The target was the C-terminal domain-containing protein of the transcriptional coactivator p15 (PC4) type, from bacteria.

Target sequence: MSDTKKPAAKVTLYPVTAAIWRNQNPSGVFYSVTFERSFKDDAGKWQSASTFNANDLLLLAKVADQAHSEIFKLRAKDRQADQTDEDAA

Starting nanobody binder, numbered sequentially along the chain: EVQLQASGGGLVQAGGSLRLSCAASGRTDSIYFTAWFRQAPGKEREFVTAINTRGGSTSYTDSVKGRFTISRDNAKNTVYLEMNSLKPEDTAVYYCATTNAVILGPLFPEKFFDYWGQGTQVTVSS

Computed backbone of the complex, before any changes:
Amino acid sequence: MSDTKKPAAKVTLYPVTAAIWRNQNPSGVFYSVTFERSFKDDAGKWQSASTFNANDLLLLAKVADQAHSEIFKLRAKDRQADQTDEDAA
Amino acid sequence: EVQLQASGGGLVQAGGSLRLSCAASGRTDSIYFTAWFRQAPGKEREFVTAINTRGGSTSYTDSVKGRFTISRDNAKNTVYLEMNSLKPEDTAVYYCATTNAVILGPLFPEKFFDYWGQGTQVTVSS
């Protein structure tokens, strides 16, 4: 069915989140990552930023490291399912 | 693509017990954490407890430790919240929620949960 874009996986170490996206082009499947920092504004509503404060940088590093590991798990899962890959391209 | 059904709420006297259920269906193999949140009238929704569906580790907010127990029945894709020694302050709508995120730290902000069940009302009278 039609997909609203949803991440294939996420890694969170508050307030930093990595979203891992599964993409497909004629050459095959590849994964990309977006990072955000979450915070509540004065009204208590959640907001996101693409910039990071100094105190968040080591958290970002930890999240990125784990995201890398999660991508390798996803790639391994894709290889186990290869015989069902139909190359609808 | 995950659907959650929360049930088991009701009216109970202080000191009583209730057991809530959160049944998951759909793409449940992607669920990493299931959590319960609650929202009292006029207050923000707050974290109550979570269970890691892979390793079974649990977390609880301080005000419910020793009184509430979260558990999982893997065969039924259902998470339970056993609530004992209920107090009027526990009165709230209780929501279950799931995420496919790997959560590395001890905090479970509601923003990180992707799928939410309907609430079930818990009312504790004195």

All structures and outcomes here were computed predictions, and none was confirmed by experiment.

## Round 1

With p.Thr99Glu + p.Leu104Phe, predicted binding came out far weaker than for the parent sequence, the best design to date. Both positions lay in the binder's CDR3 loop. Thr99 had no consistent target contact, whereas Leu104 rested against target Val11, Leu13 and Gln66 and hydrogen-bonded to Thr12 through the backbone. The variant could not be placed reliably, so the added charge and the added bulk both remained suspects.

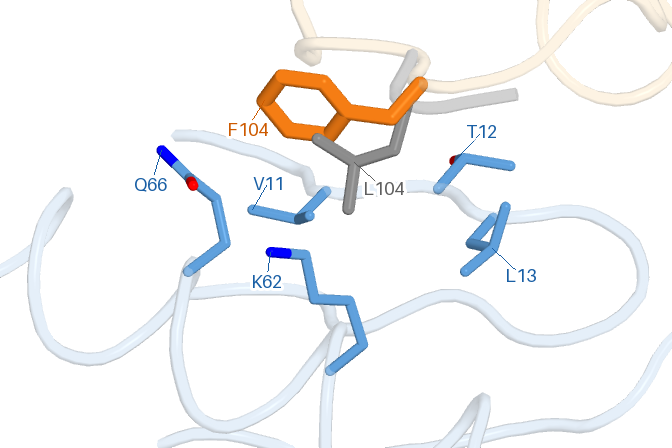
The p.Leu104Phe change, laid onto the parent's pose, near target Val11, Leu13 and Gln66, with the old side chain gray, the new one orange and target residues blue. These views use one predicted model apiece and draw its polar contacts as dashes; the text counts only contacts that most of the models share.

## Round 2

As a variant of the parent sequence, p.Ala101Tyr + p.Leu107Asn was predicted to be a much weaker binder. In CDR3, Ala101 had touched target Lys10, and Leu107 had met target Tyr14. Crowding at the first site or lost hydrophobic contact at the second was plausible, but no dependable complex emerged to distinguish them.

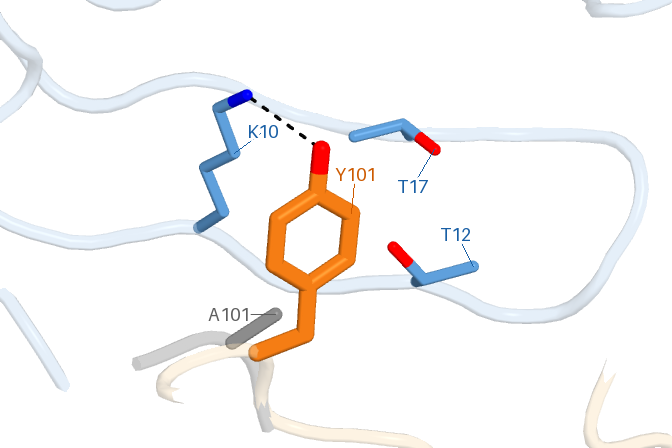
The p.Ala101Tyr change with target Lys10, Thr12 and Thr17.

## Round 3

The p.Val102Met variant was predicted to engage the target more strongly than the parent sequence did. This CDR3 position kept its backbone hydrogen bonds to target Lys10 and Thr12 and its contacts with Val11 and Glu70. Methionine also reached Gln66 on the target helix, suggesting that a longer, flexible side chain filled the space better. The change was carried forward.

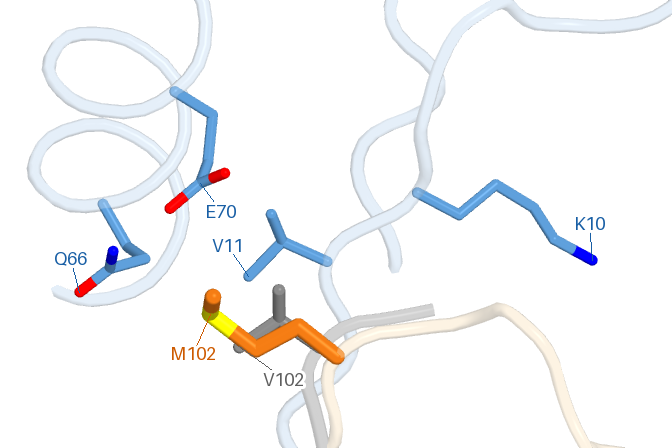
The p.Val102Met change with target Lys10, Val11, Gln66 and Glu70.

## Round 4

Once p.Met102Val + p.Phe112Leu was introduced, binding was expected to decrease relative to the parent sequence. Valine gave up target Gln66, and leucine at CDR3 position 112 retained target Thr12 but lost Tyr14. Binder Pro109 and Lys111 also parted from target Trp46 and Ser38, respectively. A new hydrogen bond from binder Tyr32 to target Glu70 apparently did not compensate.

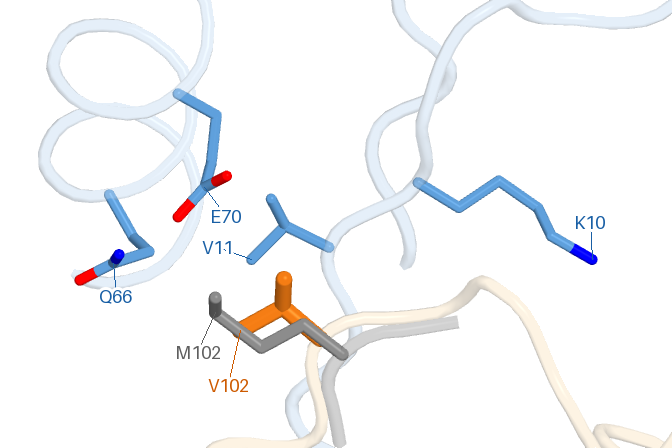
The p.Met102Val change with target Lys10, Val11, Gln66 and Glu70.

## Round 5

As long as p.Met102Glu was included, the binder was predicted to fall far short of the parent sequence. No trustworthy pose was obtained. Methionine had lain against target Val11, Gln66 and Glu70, so glutamate probably suffered from bringing a negative charge beside both a hydrophobic residue and another acid.

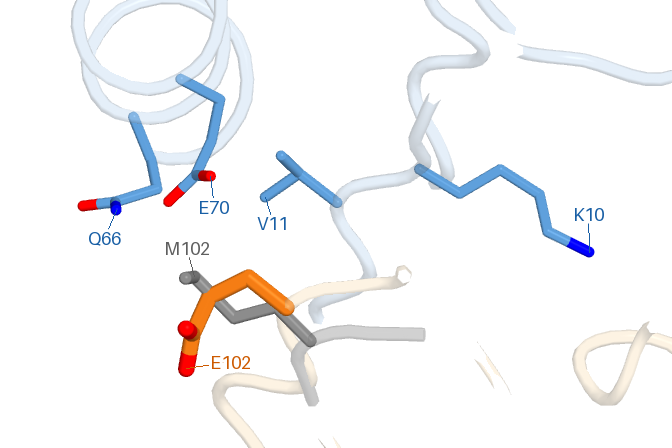
The p.Met102Glu change with target Lys10, Val11, Gln66 and Glu70.

## Round 6

With p.Ile103Thr + p.Lys111Tyr, computed binding came out far weaker than for the parent sequence. Within CDR3, Ile103 had only grazed target Thr12, while Lys111 had lain along target Ser38 and Trp46. A rigid ring might have fitted poorly where the flexible lysine had been, but the variant's position was too uncertain to implicate either change.

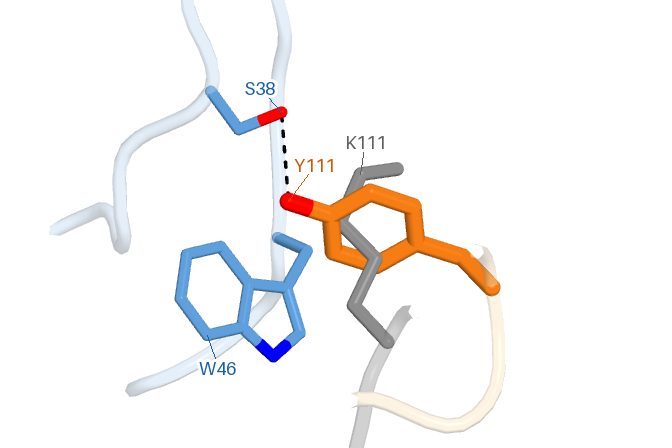
The p.Lys111Tyr change with target Ser38 and Trp46.

## Round 7

As a variant of the parent sequence, p.Phe112Tyr was a weaker binder in the prediction. Tyrosine met target Thr12 and Tyr14 just as phenylalanine had, so the contacts did not explain the decline. The added hydroxyl may have been partly buried without a hydrogen-bonding partner.

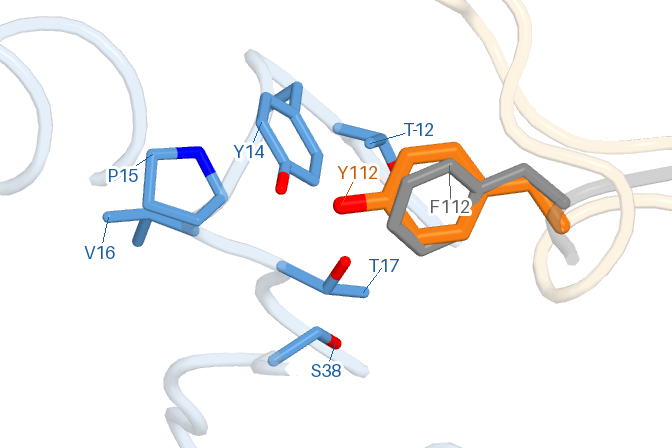
The p.Phe112Tyr change with target residues including Thr12, Tyr14 and Ser38.

## Round 8

The p.Leu104His + p.Leu107Tyr variant was predicted to engage the target much less strongly than the parent sequence did. The binder's leucines had covered target Val11, Leu13 and Gln66 from position 104, and Tyr14 from position 107. More polar rings may have suited this largely hydrophobic surface poorly, although no reliable arrangement was found.

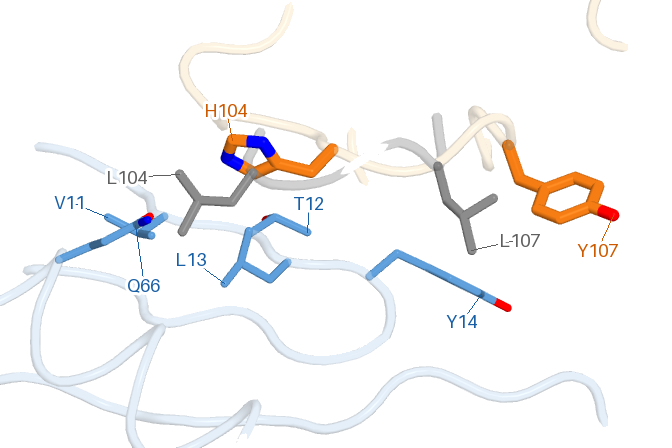
The p.Leu104His + p.Leu107Tyr changes with target Val11, Thr12, Leu13, Tyr14 and Gln66.

## Round 9

Once p.Gly105Tyr was introduced, binding was expected to decrease relative to the parent sequence. This CDR3 glycine had brushed target Leu13, and tyrosine made only glancing contact with Thr12 and Leu13. The ring therefore gained little, and it may have denied the loop a backbone shape that glycine adopts easily.

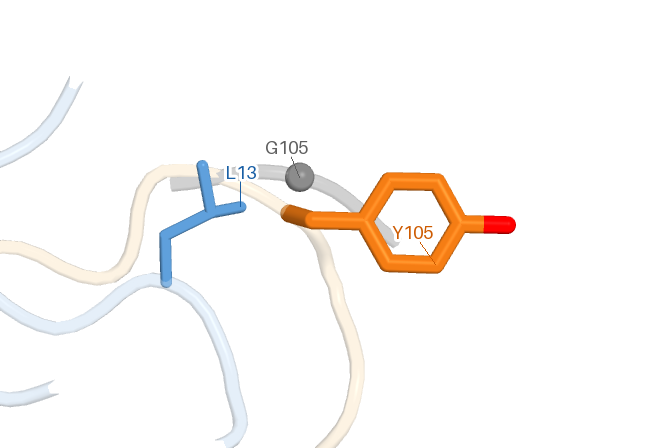
The p.Gly105Tyr change beside target Leu13.

## Round 10

As long as p.Ile103Tyr + p.Lys111Met was included, the binder was predicted to underperform the parent sequence by a wide margin. Tyrosine enlarged a binder residue that had scarcely met target Thr12, and methionine removed the positive charge beside target Ser38 and Trp46. As in round 6, altering both positions left no credible pose and no way to separate their effects.

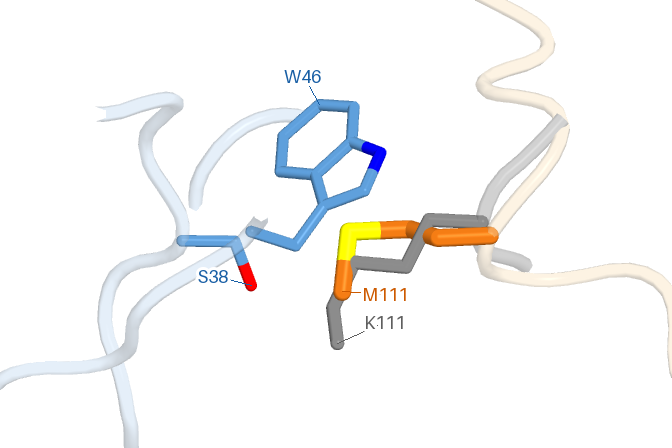
The p.Lys111Met change, laid onto the parent's pose, near target Ser38 and Trp46.

## Round 11

With p.Gly55Asp + p.Pro109Ile, predicted binding came out stronger than for the parent sequence, and both changes were carried forward. Position 55, in CDR2, had no lasting target contact before or after. Ile109, in CDR3, touched target Tyr14 and Trp46, as proline had.

The visible difference was a shift in the binder's pose. Binder Arg54 formed a salt bridge with target Glu70, although it also approached the like-charged Lys73, and binder Asn100 hydrogen-bonded to the backbone of target Pro7. Met102 left target Val11, Thr12 and Gln66 and now lay against Ala9, Glu70 and Leu74, while Ile103 took over the vacated site. Removing proline's backbone constraint may have allowed this slide, but neither change could be credited alone.

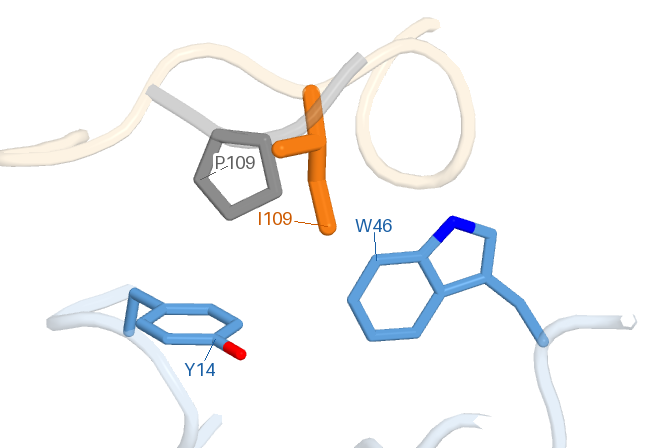
The p.Pro109Ile change with target Tyr14 and Trp46.

## Round 12

As a variant of the new parent sequence, p.Ile103Phe was predicted to be a far weaker binder. Ile103 had nestled against target Val11, Gln66 and Glu70, with a backbone hydrogen bond to Thr12. Phenylalanine merely touched Thr12. Binder Met102 and Leu104 regained their earlier backbone bonds to Thr12, and the salt bridge from binder Arg54 to target Glu70 disappeared. The ring seemed too bulky for the site, pushing the loop back toward its former alignment.

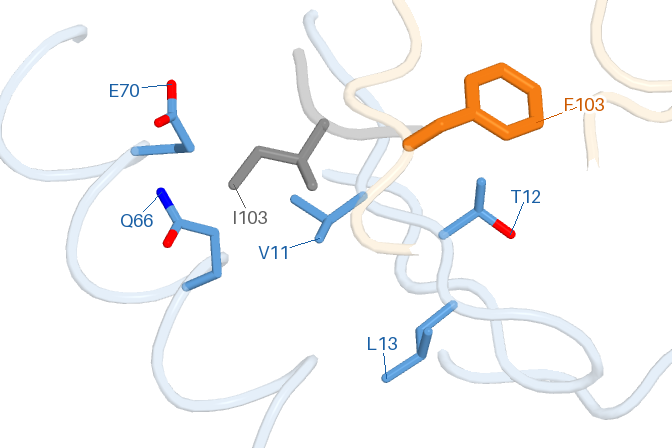
The p.Ile103Phe change with target Val11, Thr12, Leu13, Gln66 and Glu70.

## Round 13

The p.Leu104Ala variant was predicted to engage the target far less strongly than the parent sequence did, and it could not be positioned with confidence. In the shifted pose, Leu104 had rested only on target Thr12, which hardly accounted for so large a loss. Leucine may also have supported the shape of CDR3.

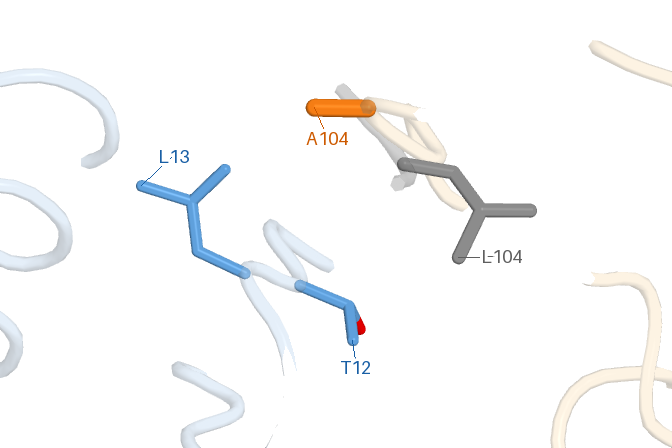
The p.Leu104Ala change with target Thr12 and Leu13.

## Round 14

Once p.Met102Val + p.Ile109Pro was introduced, binding was expected to drop sharply relative to the parent sequence. These reversions removed the methionine beside target Ala9, Glu70 and Leu74 and the isoleucine beside Tyr14 and Trp46, and no convincing complex formed. Only p.Gly55Asp still distinguished this variant from the starting design, suggesting that the aspartate could not sustain the improved interface by itself.

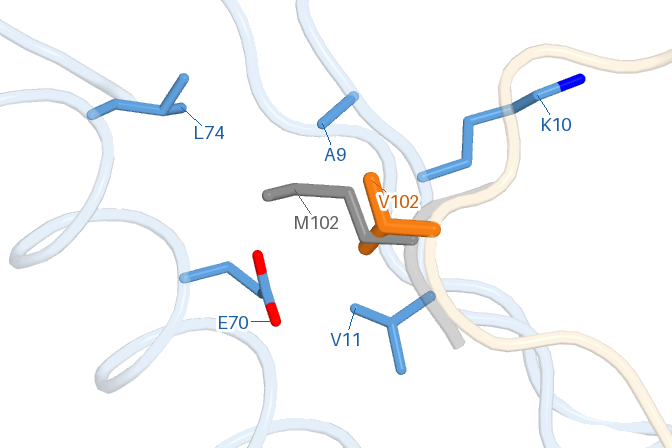
The p.Met102Val change with target Ala9, Lys10, Val11, Glu70 and Leu74.

## Round 15

As long as p.Phe112Leu was included, the binder was predicted to lag far behind the parent sequence. Phenylalanine had spanned target Thr12, Tyr14 and Ser38. Leucine kept Thr12 and gained a hydrogen bond to target Lys10 involving the backbone, but lost Tyr14 and Ser38. Tested alone here, the change suggested that the ring's broad, flat face was needed to cover this patch.

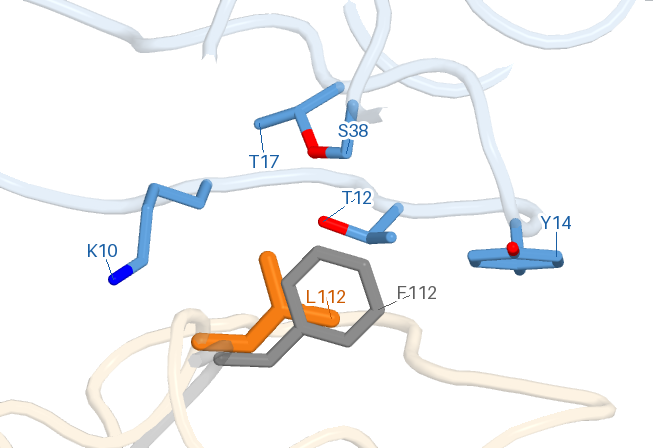
The p.Phe112Leu change with target residues including Lys10, Thr12, Tyr14 and Ser38.

## Round 16

With p.Lys111Arg + p.Phe112Leu, modelled binding came out much weaker than for the parent sequence. Lys111 had formed a salt bridge with target Glu36, hydrogen-bonded to Ser48 and lain against Ser38 and Trp46. Arginine preserved the charge but only the Trp46 contact, while Leu112 touched only Thr12. Because the leucine had already caused a large predicted loss alone, arginine's own cost remained uncertain.

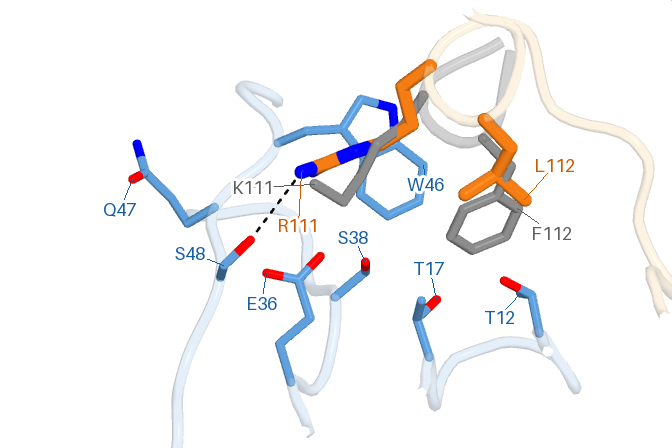
The p.Lys111Arg + p.Phe112Leu changes with target residues including Thr12, Glu36, Ser38, Trp46 and Ser48.

## Round 17

As a variant of the parent sequence, p.Met102Val + p.Leu107Gly was computed to be a much weaker binder. Valine kept the backbone bond to target Lys10 and the Glu70 contact, but met Val11 in place of Ala9 and Leu74. Glycine abandoned target Tyr14. Binder Asn100 also lost its hold on target Ala8 and Ala9, and binder Ile103 lost Glu70. Shortening both side chains probably loosened the loop.

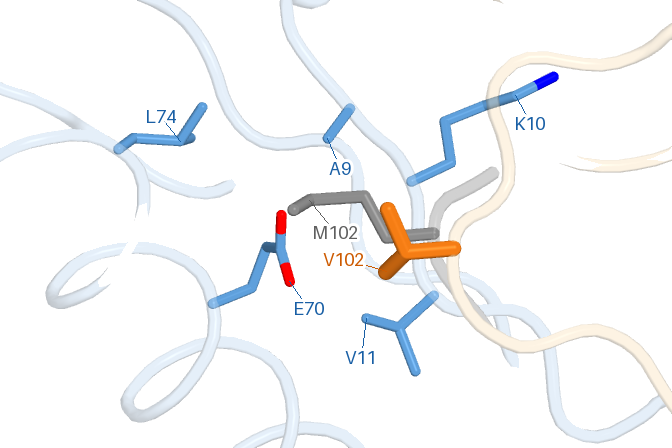
The p.Met102Val change with target Ala9, Lys10, Val11, Glu70 and Leu74.

## Round 18

The p.Ile109Thr variant was predicted to engage the target much less strongly than the parent sequence did. Threonine retained target Trp46 but lost Tyr14, and nearby binder Lys111 lost its Ser38 contact and its hydrogen bond to Ser48. The smaller, more polar side chain apparently could not bridge the aromatic rings or keep the lysine in place.

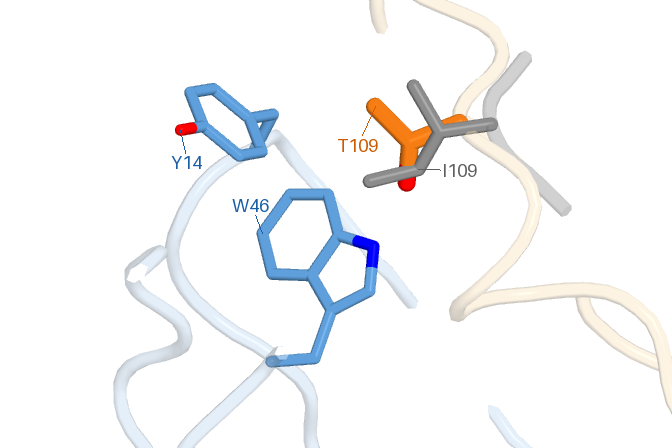
The p.Ile109Thr change with target Tyr14 and Trp46.

## Round 19

Once p.Asp29Tyr + p.Thr99Tyr was introduced, binding was expected to decrease greatly relative to the parent sequence. Asp29, in CDR1, had lightly touched target Lys77, and Thr99 had skimmed target Lys10. These slight contacts did not explain the loss, and no dependable pose was obtained. Either tyrosine might have disturbed the binder's loops.

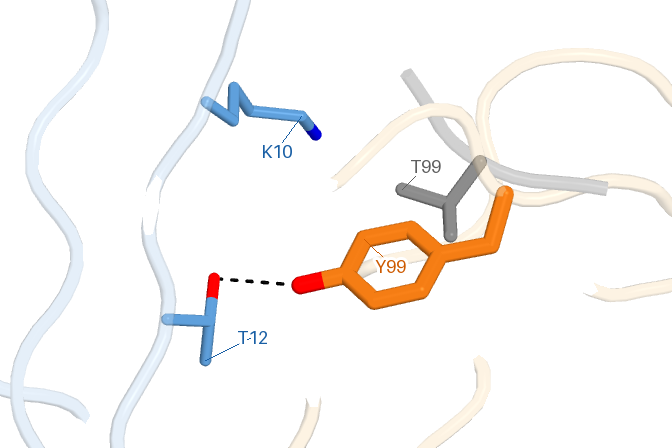
The p.Thr99Tyr change with target Lys10 and Thr12.

## The resulting design

The best design overall came from round 11 and carried p.Gly55Asp + p.Val102Met + p.Pro109Ile. It was predicted to bind far better than the starting design, with moderate confidence in the modelled interface.

Final sequence: EVQLQASGGGLVQAGGSLRLSCAASGRTDSIYFTAWFRQAPGKEREFVTAINTRDGSTSYTDSVKGRFTISRDNAKNTVYLEMNSLKPEDTAVYYCATTNAMILGPLFIEKFFDYWGQGTQVTVSS

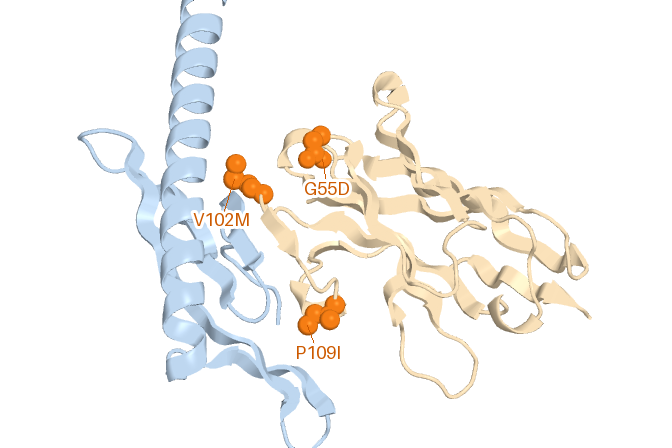
The whole final complex, with the target pale blue, the binder pale orange and side chains that differ from the start as orange spheres.

The predictions favored a CDR3 that ran along the target strand, with binder Asn100, Met102, Ile103 and Gly105 making backbone hydrogen bonds to target Lys10, Thr12 and Tyr14. Toward the target helix, they favored a long, uncharged methionine at binder position 102 and a branched aliphatic isoleucine at 103. Leucine was preferred at 104 and glycine at 105.

Around target Tyr14 and Trp46, they favored hydrophobic cover from binder Leu107, Ile109 and Phe112. Binder Lys111 paired with target Glu36, and further salt bridges joined binder Glu44, Arg54 and Asp114 to target Lys40, Glu70 and Lys10, respectively, although none was tested in isolation.

The single changes argued against an acid at binder position 102, a bulky ring at 103 or 105, truncation at 104, a small polar residue at 109, and either losing the ring or adding a hydroxyl at 112. Overall, the predictions favored nonpolar side chains closely matched in size to their sites, on a loop that kept its backbone paired with the target.